User: The target is the effector-binding protein of a transcription activator, possibly just one domain of it: MPRVSNIELLRKREQPTISIRTRAKVEDLPMLIGEGYGRMADYLKELGELLSDVPYVAYHNMDMQDLDVEMGFPVSKILPEKGKIQSGSIPESNVVFCMHRGAYGEMASTYEEMADWIEKNGLTPAGTVYEYYYNGPEYPESELLTMIVMPLL

The starting design is a 67-residue minibinder: SKSLLIIKIVIGTILQYIYDKLKRSGMSPEDAKKIVKKVFKKLEKALEEGNEEAVERLIKEVMEEFD

The predicted pose of the binder on its target:
Amino acid sequence: MPRVSNIELLRKREQPTISIRTRAKVEDLPMLIGEGYGRMADYLKELGELLSDVPYVAYHNMDMQDLDVEMGFPVSKILPEKGKIQSGSIPESNVVFCMHRGAYGEMASTYEEMADWIEKNGLTPAGTVYEYYYNGPEYPESELLTMIVMPLL
Amino acid sequence: SKSLLIIKIVIGTILQYIYDKLKRSGMSPEDAKKIVKKVFKKLEKALEEGNEEAVERLIKEVMEEFD
Repeated sequence: MPRVSNIELLRKREQPTISIRTRAKVEDLPMLIGEGYGRMADYLKELGELLSDVPYVAYHNMDMQDLDVEMGFPVSKILPEKGKIQSGSIPESNVVFCMHRGAYGEMASTYEEMADWIEKNGLTPAGTVYEYYYNGPEYPESELLTMIVMPLL
Repeated sequence: SKSLLIIKIVIGTILQYIYDKLKRSGMSPEDAKKIVKKVFKKLEKALEEGNEEAVERLIKEVMEEFD
């Protein structure tokens, strides 16, 4: 079973970030994210900050021809901006979240369970979806670990 | 429908995975981008037809090819 945690409701506190937010076609996104993570990792190293937390992608809409997408790193404090790298935050909100272990191609079932859970509980998603990637393609597909977070209104 | 919207999110994550895999194998960014775009065109066509089962089957086939 690819979902490896309960679906839980949590009040998530505001989280400082550095990020790059852009408009993209979904087929161009991998190159943008790879380049963006590299830039941000180099910047954190330049500032003497540890790359201590898990990179994320936020999908602010679902138009594959014009995605409003944010790639970023949570950080422990507000940092200066540099070029395309913005200093911001993930806002405080109630969220529904769970953990997915396994192939990204199997994530649809996890999302469906979360959406059904939200609807069954009379809640309304805000529309943004966060994916936090705890490891990457250097690991076997069966060991990929992803946290999915869906903010609520 | 919710299922089609959810599948769109998954496609984004899959394309990211395929690209990263190709780059780790030593492929140039330009060549990896071409492959990612070909994969997306297949997925896009299945999505336009509205057949959720066909899209899910194609996703499975694509992930097996690049694993």

Where does it sit?

Model: Its first helix lies across a largely nonpolar target surface that includes Y59, M62, Y104 and Y111. Its second helix meets the target's V26, E27 and M64, and its third approaches G105, with acidic target residues around the rim. All structures and binding outcomes here are predicted rather than measured.

User: What happens with the binder edits I6E and L15F?

Model: I6 rests against the target's A108, Y111 and E112, and L15 against V26. The mutant ranks far worse than the start, which remains the running best. No reliable pose emerges. Glutamate may be repelled by the target's E112, or phenylalanine may crowd V26.

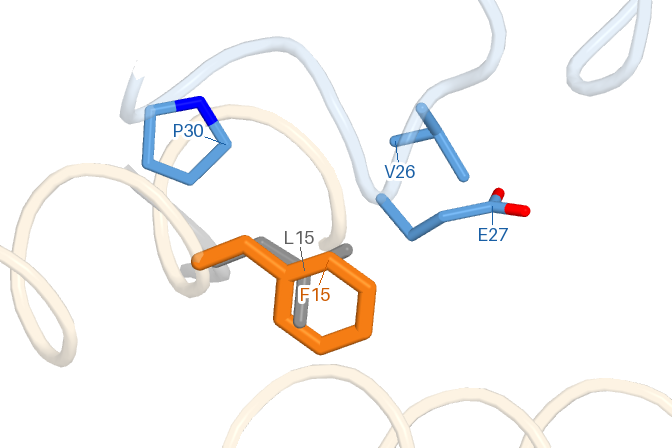
L15F near target V26, E27 and P30, with the old side chain gray, the new one orange and target residues blue. Here and below, any dashes link polar atoms that lie close in one sampled model; the text counts only contacts that most of the models share.

User: What about Y19F with D67E?

Model: Y19 lies on the target's P30 and M31, while D67 touches the similarly charged E141. The ranking is about level, so neither edit is kept. F19 retains both partners, suggesting the hydroxyl is dispensable, and E67 still leaves a negative charge near E141.

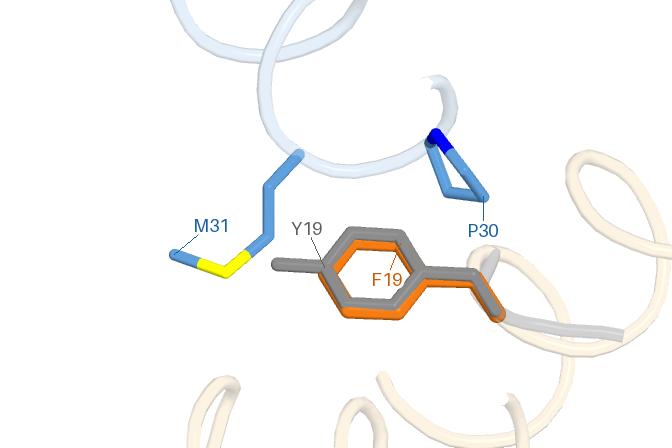
Y19F beside target P30 and M31.

User: And I9T with Q16L?

Model: I9 nestles among the target's Y59, M62 and Y111, and Q16 touches I33. The modelled interaction gets weaker than the running best's. L16 adds the target's P30, but T9 loses Y59. A smaller, polar side chain probably fills that hydrophobic patch poorly, though the edits aren't separated.

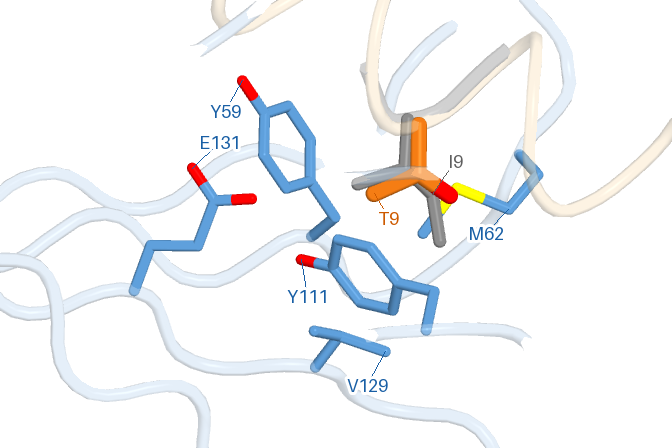
I9T among target Y59, M62 and Y111.

User: How does Y17Q fare?

Model: Y17 contacts the target's Y104, P137 and L144. This mutant is inferior to the running best by the score. Q17 stays against Y104 and hydrogen-bonds to its backbone, but loses P137 and L144. Binder K21 gains a salt bridge to the target's E141 as binder D67 loses its contact there. The new polar bonds apparently cannot replace the ring's broad surface.

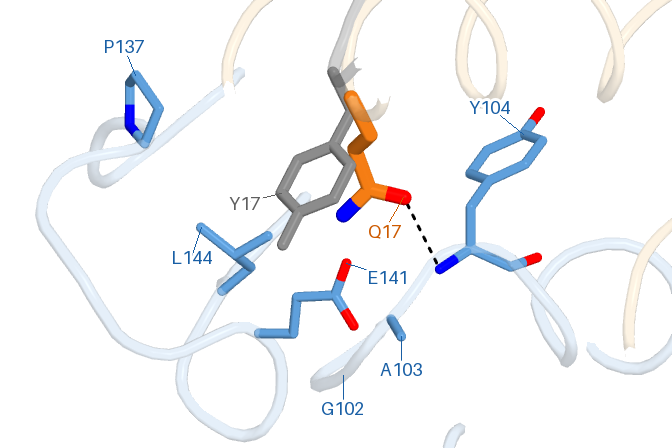
Y17Q with target Y104, P137, E141 and L144.

User: What do Q16E and R24D do?

Model: Q16 meets the target's I33, and R24 lies along P137 and E138. The pair is predicted to destabilize the complex greatly relative to the running best. With no dependable pose, the reasons are guesses: E16 would put charge against a nonpolar residue, and D24 would face the acidic E138.

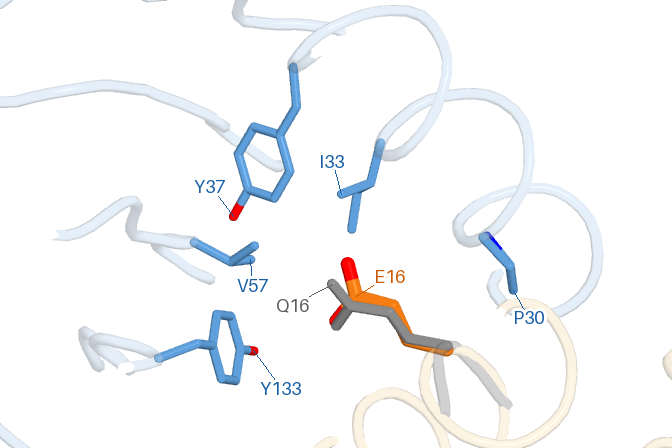
Q16E, overlaid on the earlier design's pose, near target P30 and I33.

User: And F40M with I59R?

Model: F40 sits against the target's V26, E27 and M64, and I59 against G105. The mutant ranks far below the running best and has no trustworthy placement. Methionine gives up a flat ring and arginine brings a long, charged chain to a close contact; either could be responsible.

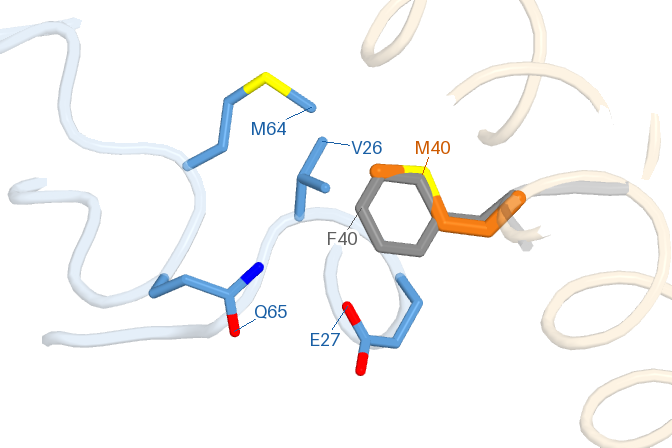
F40M with target V26, E27, M64 and Q65.

User: What comes of K8L and L47F?

Model: K8 and L47 both touch the target's M64. The modelled interaction is weaker than in the running best. Both replacements keep M64, L8 adds the target's M62, and binder L15 reaches P30. However, binder K2 loses its salt bridges to the target's D116 and E119, which may outweigh the extra packing.

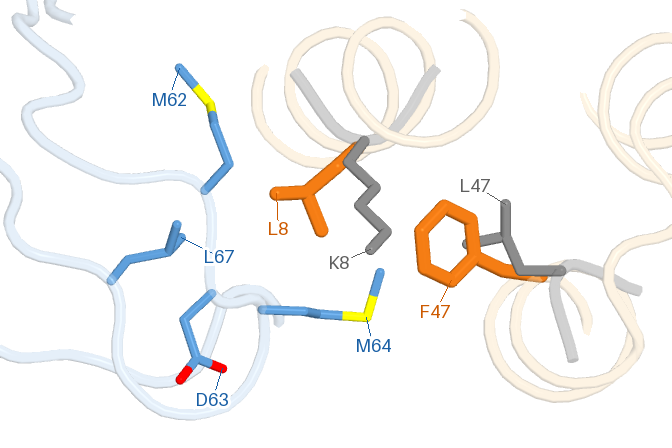
K8L and L47F around target M62 and M64.

User: How about L15K with K33M?

Model: L15 contacts the target's V26, and binder K33 contacts M31. By the score, the mutant is far inferior to the running best. Its pose is uncertain. Burying lysine against valine is a plausible cost, as is removing a positive charge near the target's acidic rim.

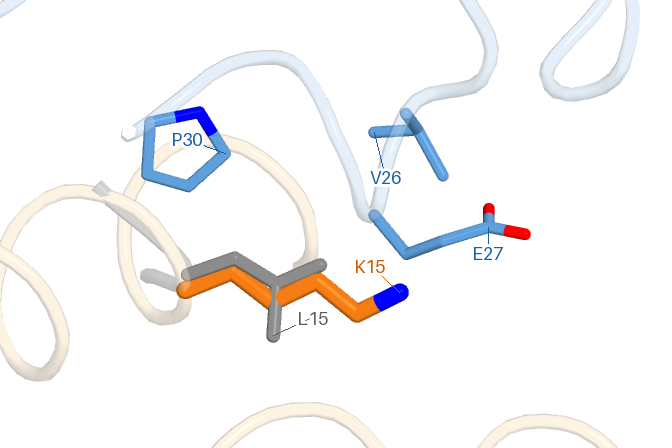
L15K, overlaid on the earlier design's pose, near target V26, E27 and P30.

User: And L47F alone?

Model: L47 leans on the target's M64. The mutant ranks worse than the running best, still the starting design. It yields no reliable pose, so contacts can't explain this. Both mutants carrying F47 fall behind, suggesting the ring is too bulky here.

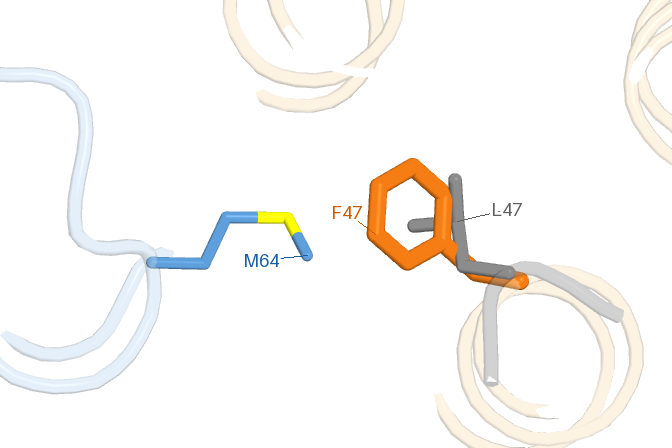
L47F beside target M64.

User: What does D67S do?

Model: D67, the binder's last residue, sits against the target's E141, acid beside acid. The edit is predicted to stabilize the complex, and this mutant becomes the running best. S67 only grazes E141, and binder I14 eases off the target's G105. Relief of repulsion is the likely gain, consistent with the level result when glutamate kept the charge.

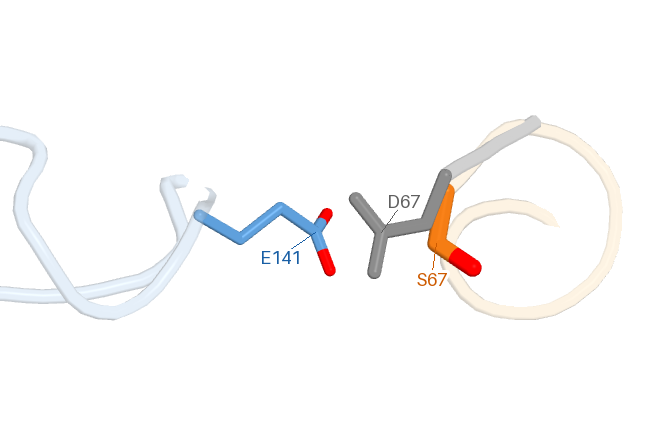
D67S beside target E141.

User: What about Y19E and F40K?

Model: Y19 covers the target's P30 and M31, and F40 covers V26, E27 and M64. The modelled interaction gets much weaker than the running best's. No convincing pose appears. Both edits trade an aromatic ring for a charge over largely nonpolar surface, probably sacrificing packing.

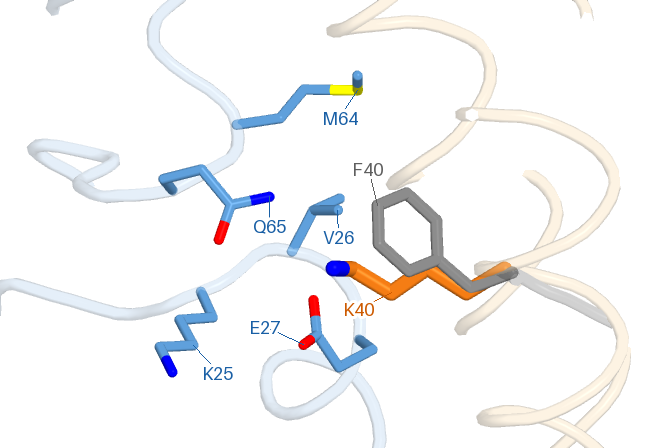
F40K, overlaid on the earlier design's pose, near target V26, E27 and M64.

User: And S3K with Q16L?

Model: S3 just brushes the target's E112, and Q16 contacts I33. This mutant is superior by the score, so both edits enter the running best. L16 spans the target's P30 and I33, a natural match for leucine. K3 makes only a glancing contact with E112, though its charge is complementary. Either may help, and the earlier setback with Q16L now looks more like I9T's doing.

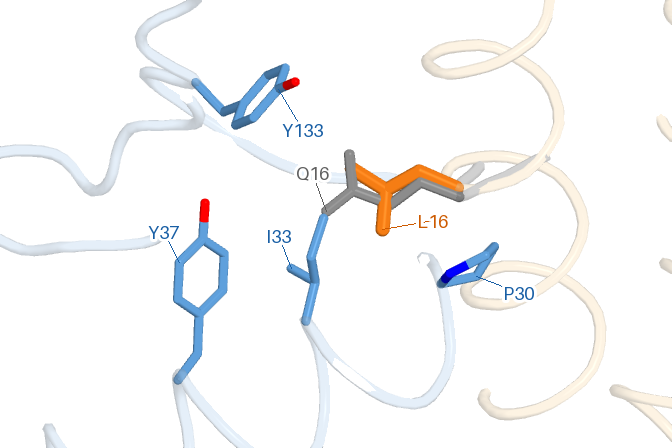
Q16L with target P30, I33, Y37 and Y133.

User: How do L5M and E56Y fare?

Model: L5 touches the target's M62, and E56 sits near the like-charged E112. The mutant ranks far worse than the running best. There is no dependable pose to explain why. Removing repulsion sounds helpful, but tyrosine's bulk or methionine's flexibility may cost more.

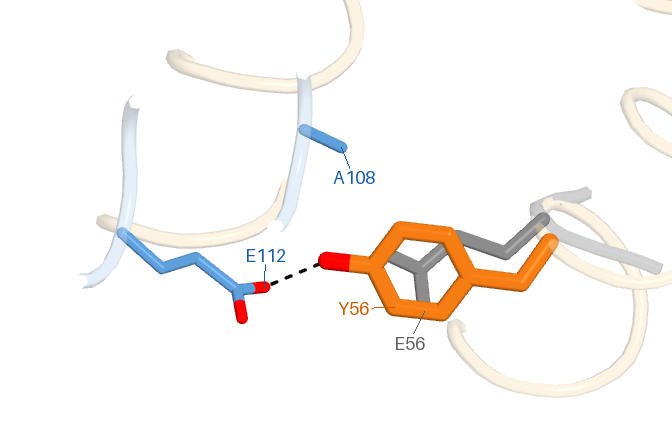
E56Y near target A108 and E112.

User: What about D20E with K21L?

Model: D20 rests on the target's P137, which K21 only skims. The score is essentially unchanged, and the running best stays. E20 lightly touches the target's P30, G34 and P137, L21 still skims P137, and binder I9 picks up V129. Such peripheral contacts seem to matter little.

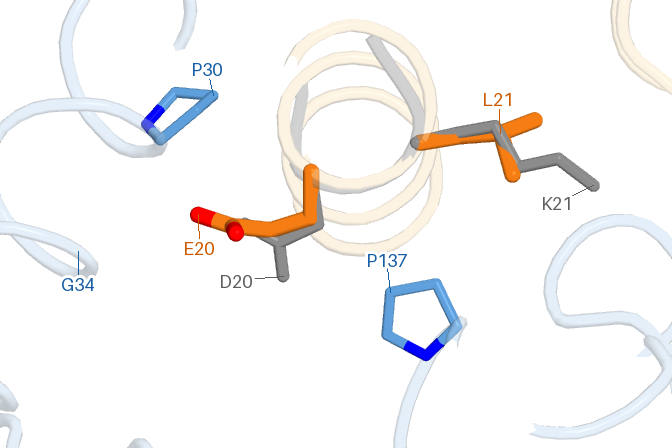
D20E and K21L near target P30, G34 and P137.

User: And K2Y with I11K?

Model: K2 lies against the target's A115 and forms a salt bridge with E119, while I11 grazes M64. Against the running best, a large destabilization of the complex is predicted. The pose is unreliable. Tyrosine cannot make that salt bridge, and K11 may disturb the binder's own hydrophobic packing.

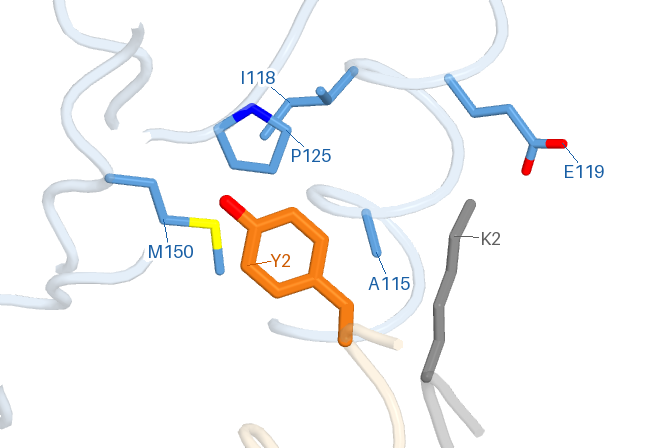
K2Y near target A115, I118 and E119.

User: What happens with K8R and S67I?

Model: K8 contacts the target's M64, and S67 barely reaches E141. The modelled interaction becomes far weaker than the running best's. R8 keeps M64 and I67 presses on E141. Binder I14 regains the target's G105, while binder T13 loses packing against E131. A greasy side chain may suit that glutamate poorly, but these shifts don't clearly explain so large a drop.

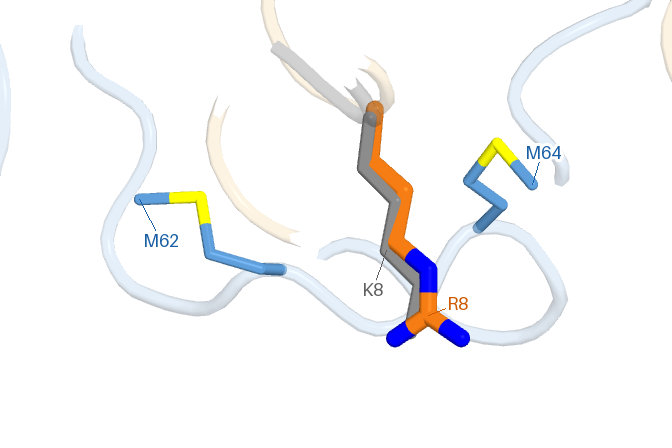
K8R beside target M62 and M64.

User: How about F40W with M63Q?

Model: F40 contacts the target's V26, E27 and M64, and binder M63 has only faint contact with Y104, G105 and E141. The mutant ranks better and takes over as the running best. W40 keeps the same partners and adds a hydrogen bond to E27. Q63 settles against the target's A103, G105 and E141, and hydrogen-bonds to the backbone of G105 and E106. Both seem to combine packing with polar bonding, so the credit can't be divided.

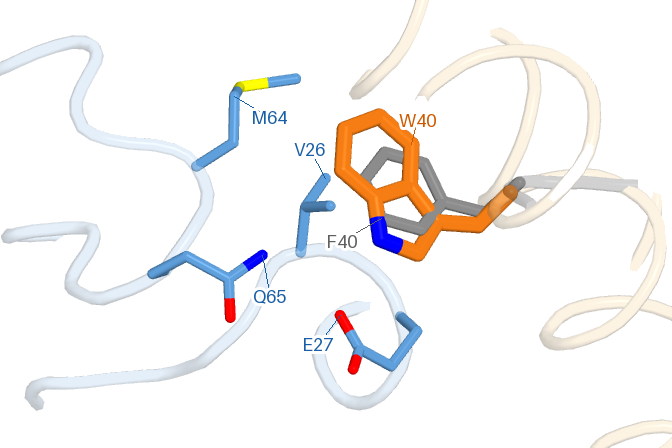
F40W with target V26, E27, M64 and Q65.

User: And G12A with I14L?

Model: G12 is in marginal contact with the target's V26, Y59 and M64, as is I14 with Y104 and G105. The modelled interaction gets stronger, and both edits join the running best. A12 now meets Y59, while L14's contacts stay light. Binder Q63 gains a further hydrogen bond to the target's E106, and binder K37 lets go of E27. Alanine may fill a small gap and steady the helix, though it isn't tested alone.

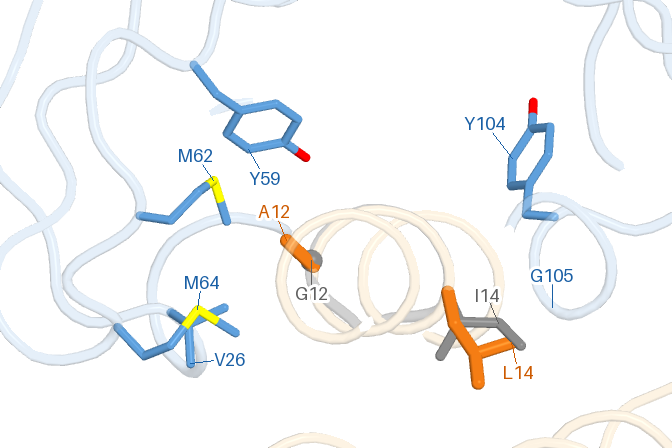
G12A and I14L near target V26, Y59, M64, Y104 and G105.

User: Which design is best overall?

Model: That last mutant, carrying S3K, G12A, I14L, Q16L, F40W, M63Q and D67S. It ranks far better than the start, with a confidently predicted interface.

Its sequence is: SKKLLIIKIVIATLLLYIYDKLKRSGMSPEDAKKIVKKVWKKLEKALEEGNEEAVERLIKEVQEEFS

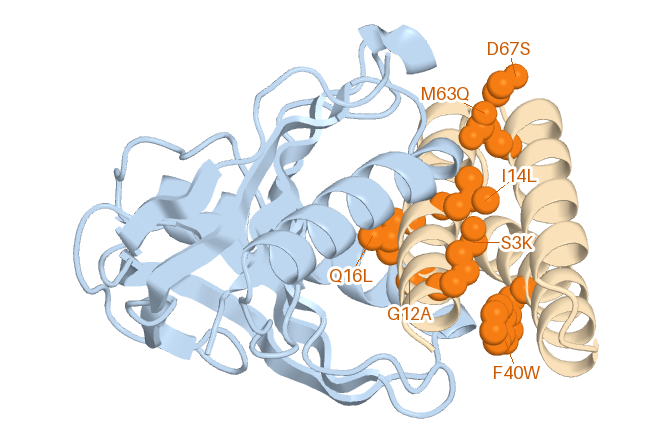
The final complex, with the target pale blue, the binder pale orange and side chains that differ from the start as orange spheres.

User: What does this target want from a binder?

Model: The predictions favor a hydrophobic face on the first helix. Binder I6 and I9 cover the target's Y111, A12 meets Y59, L15 meets V26, and L16 lies on P30 and I33. They also favor rings at binder position 17, against the target's Y104, P137 and L144; at 19, against P30 and M31; and at 40, where tryptophan can also hydrogen-bond to E27.

Polar residues suit specific partners. In the final model, binder T13 hydrogen-bonds to the target's Y59 and E131, and binder Q63 to the G105 and E106 backbone. Binder K2, K3, R24 and K33 form salt bridges with the target's E119, E112, E138 and D28, respectively. Position 67 does best small and uncharged.

The predictions disfavor charges on the hydrophobic face, acids facing the target's E138 or E141, loss of the ring at binder position 17, and phenylalanine at 47. Most edits come in pairs, so the single-edit evidence at binder positions 17, 47 and 67 is the most direct.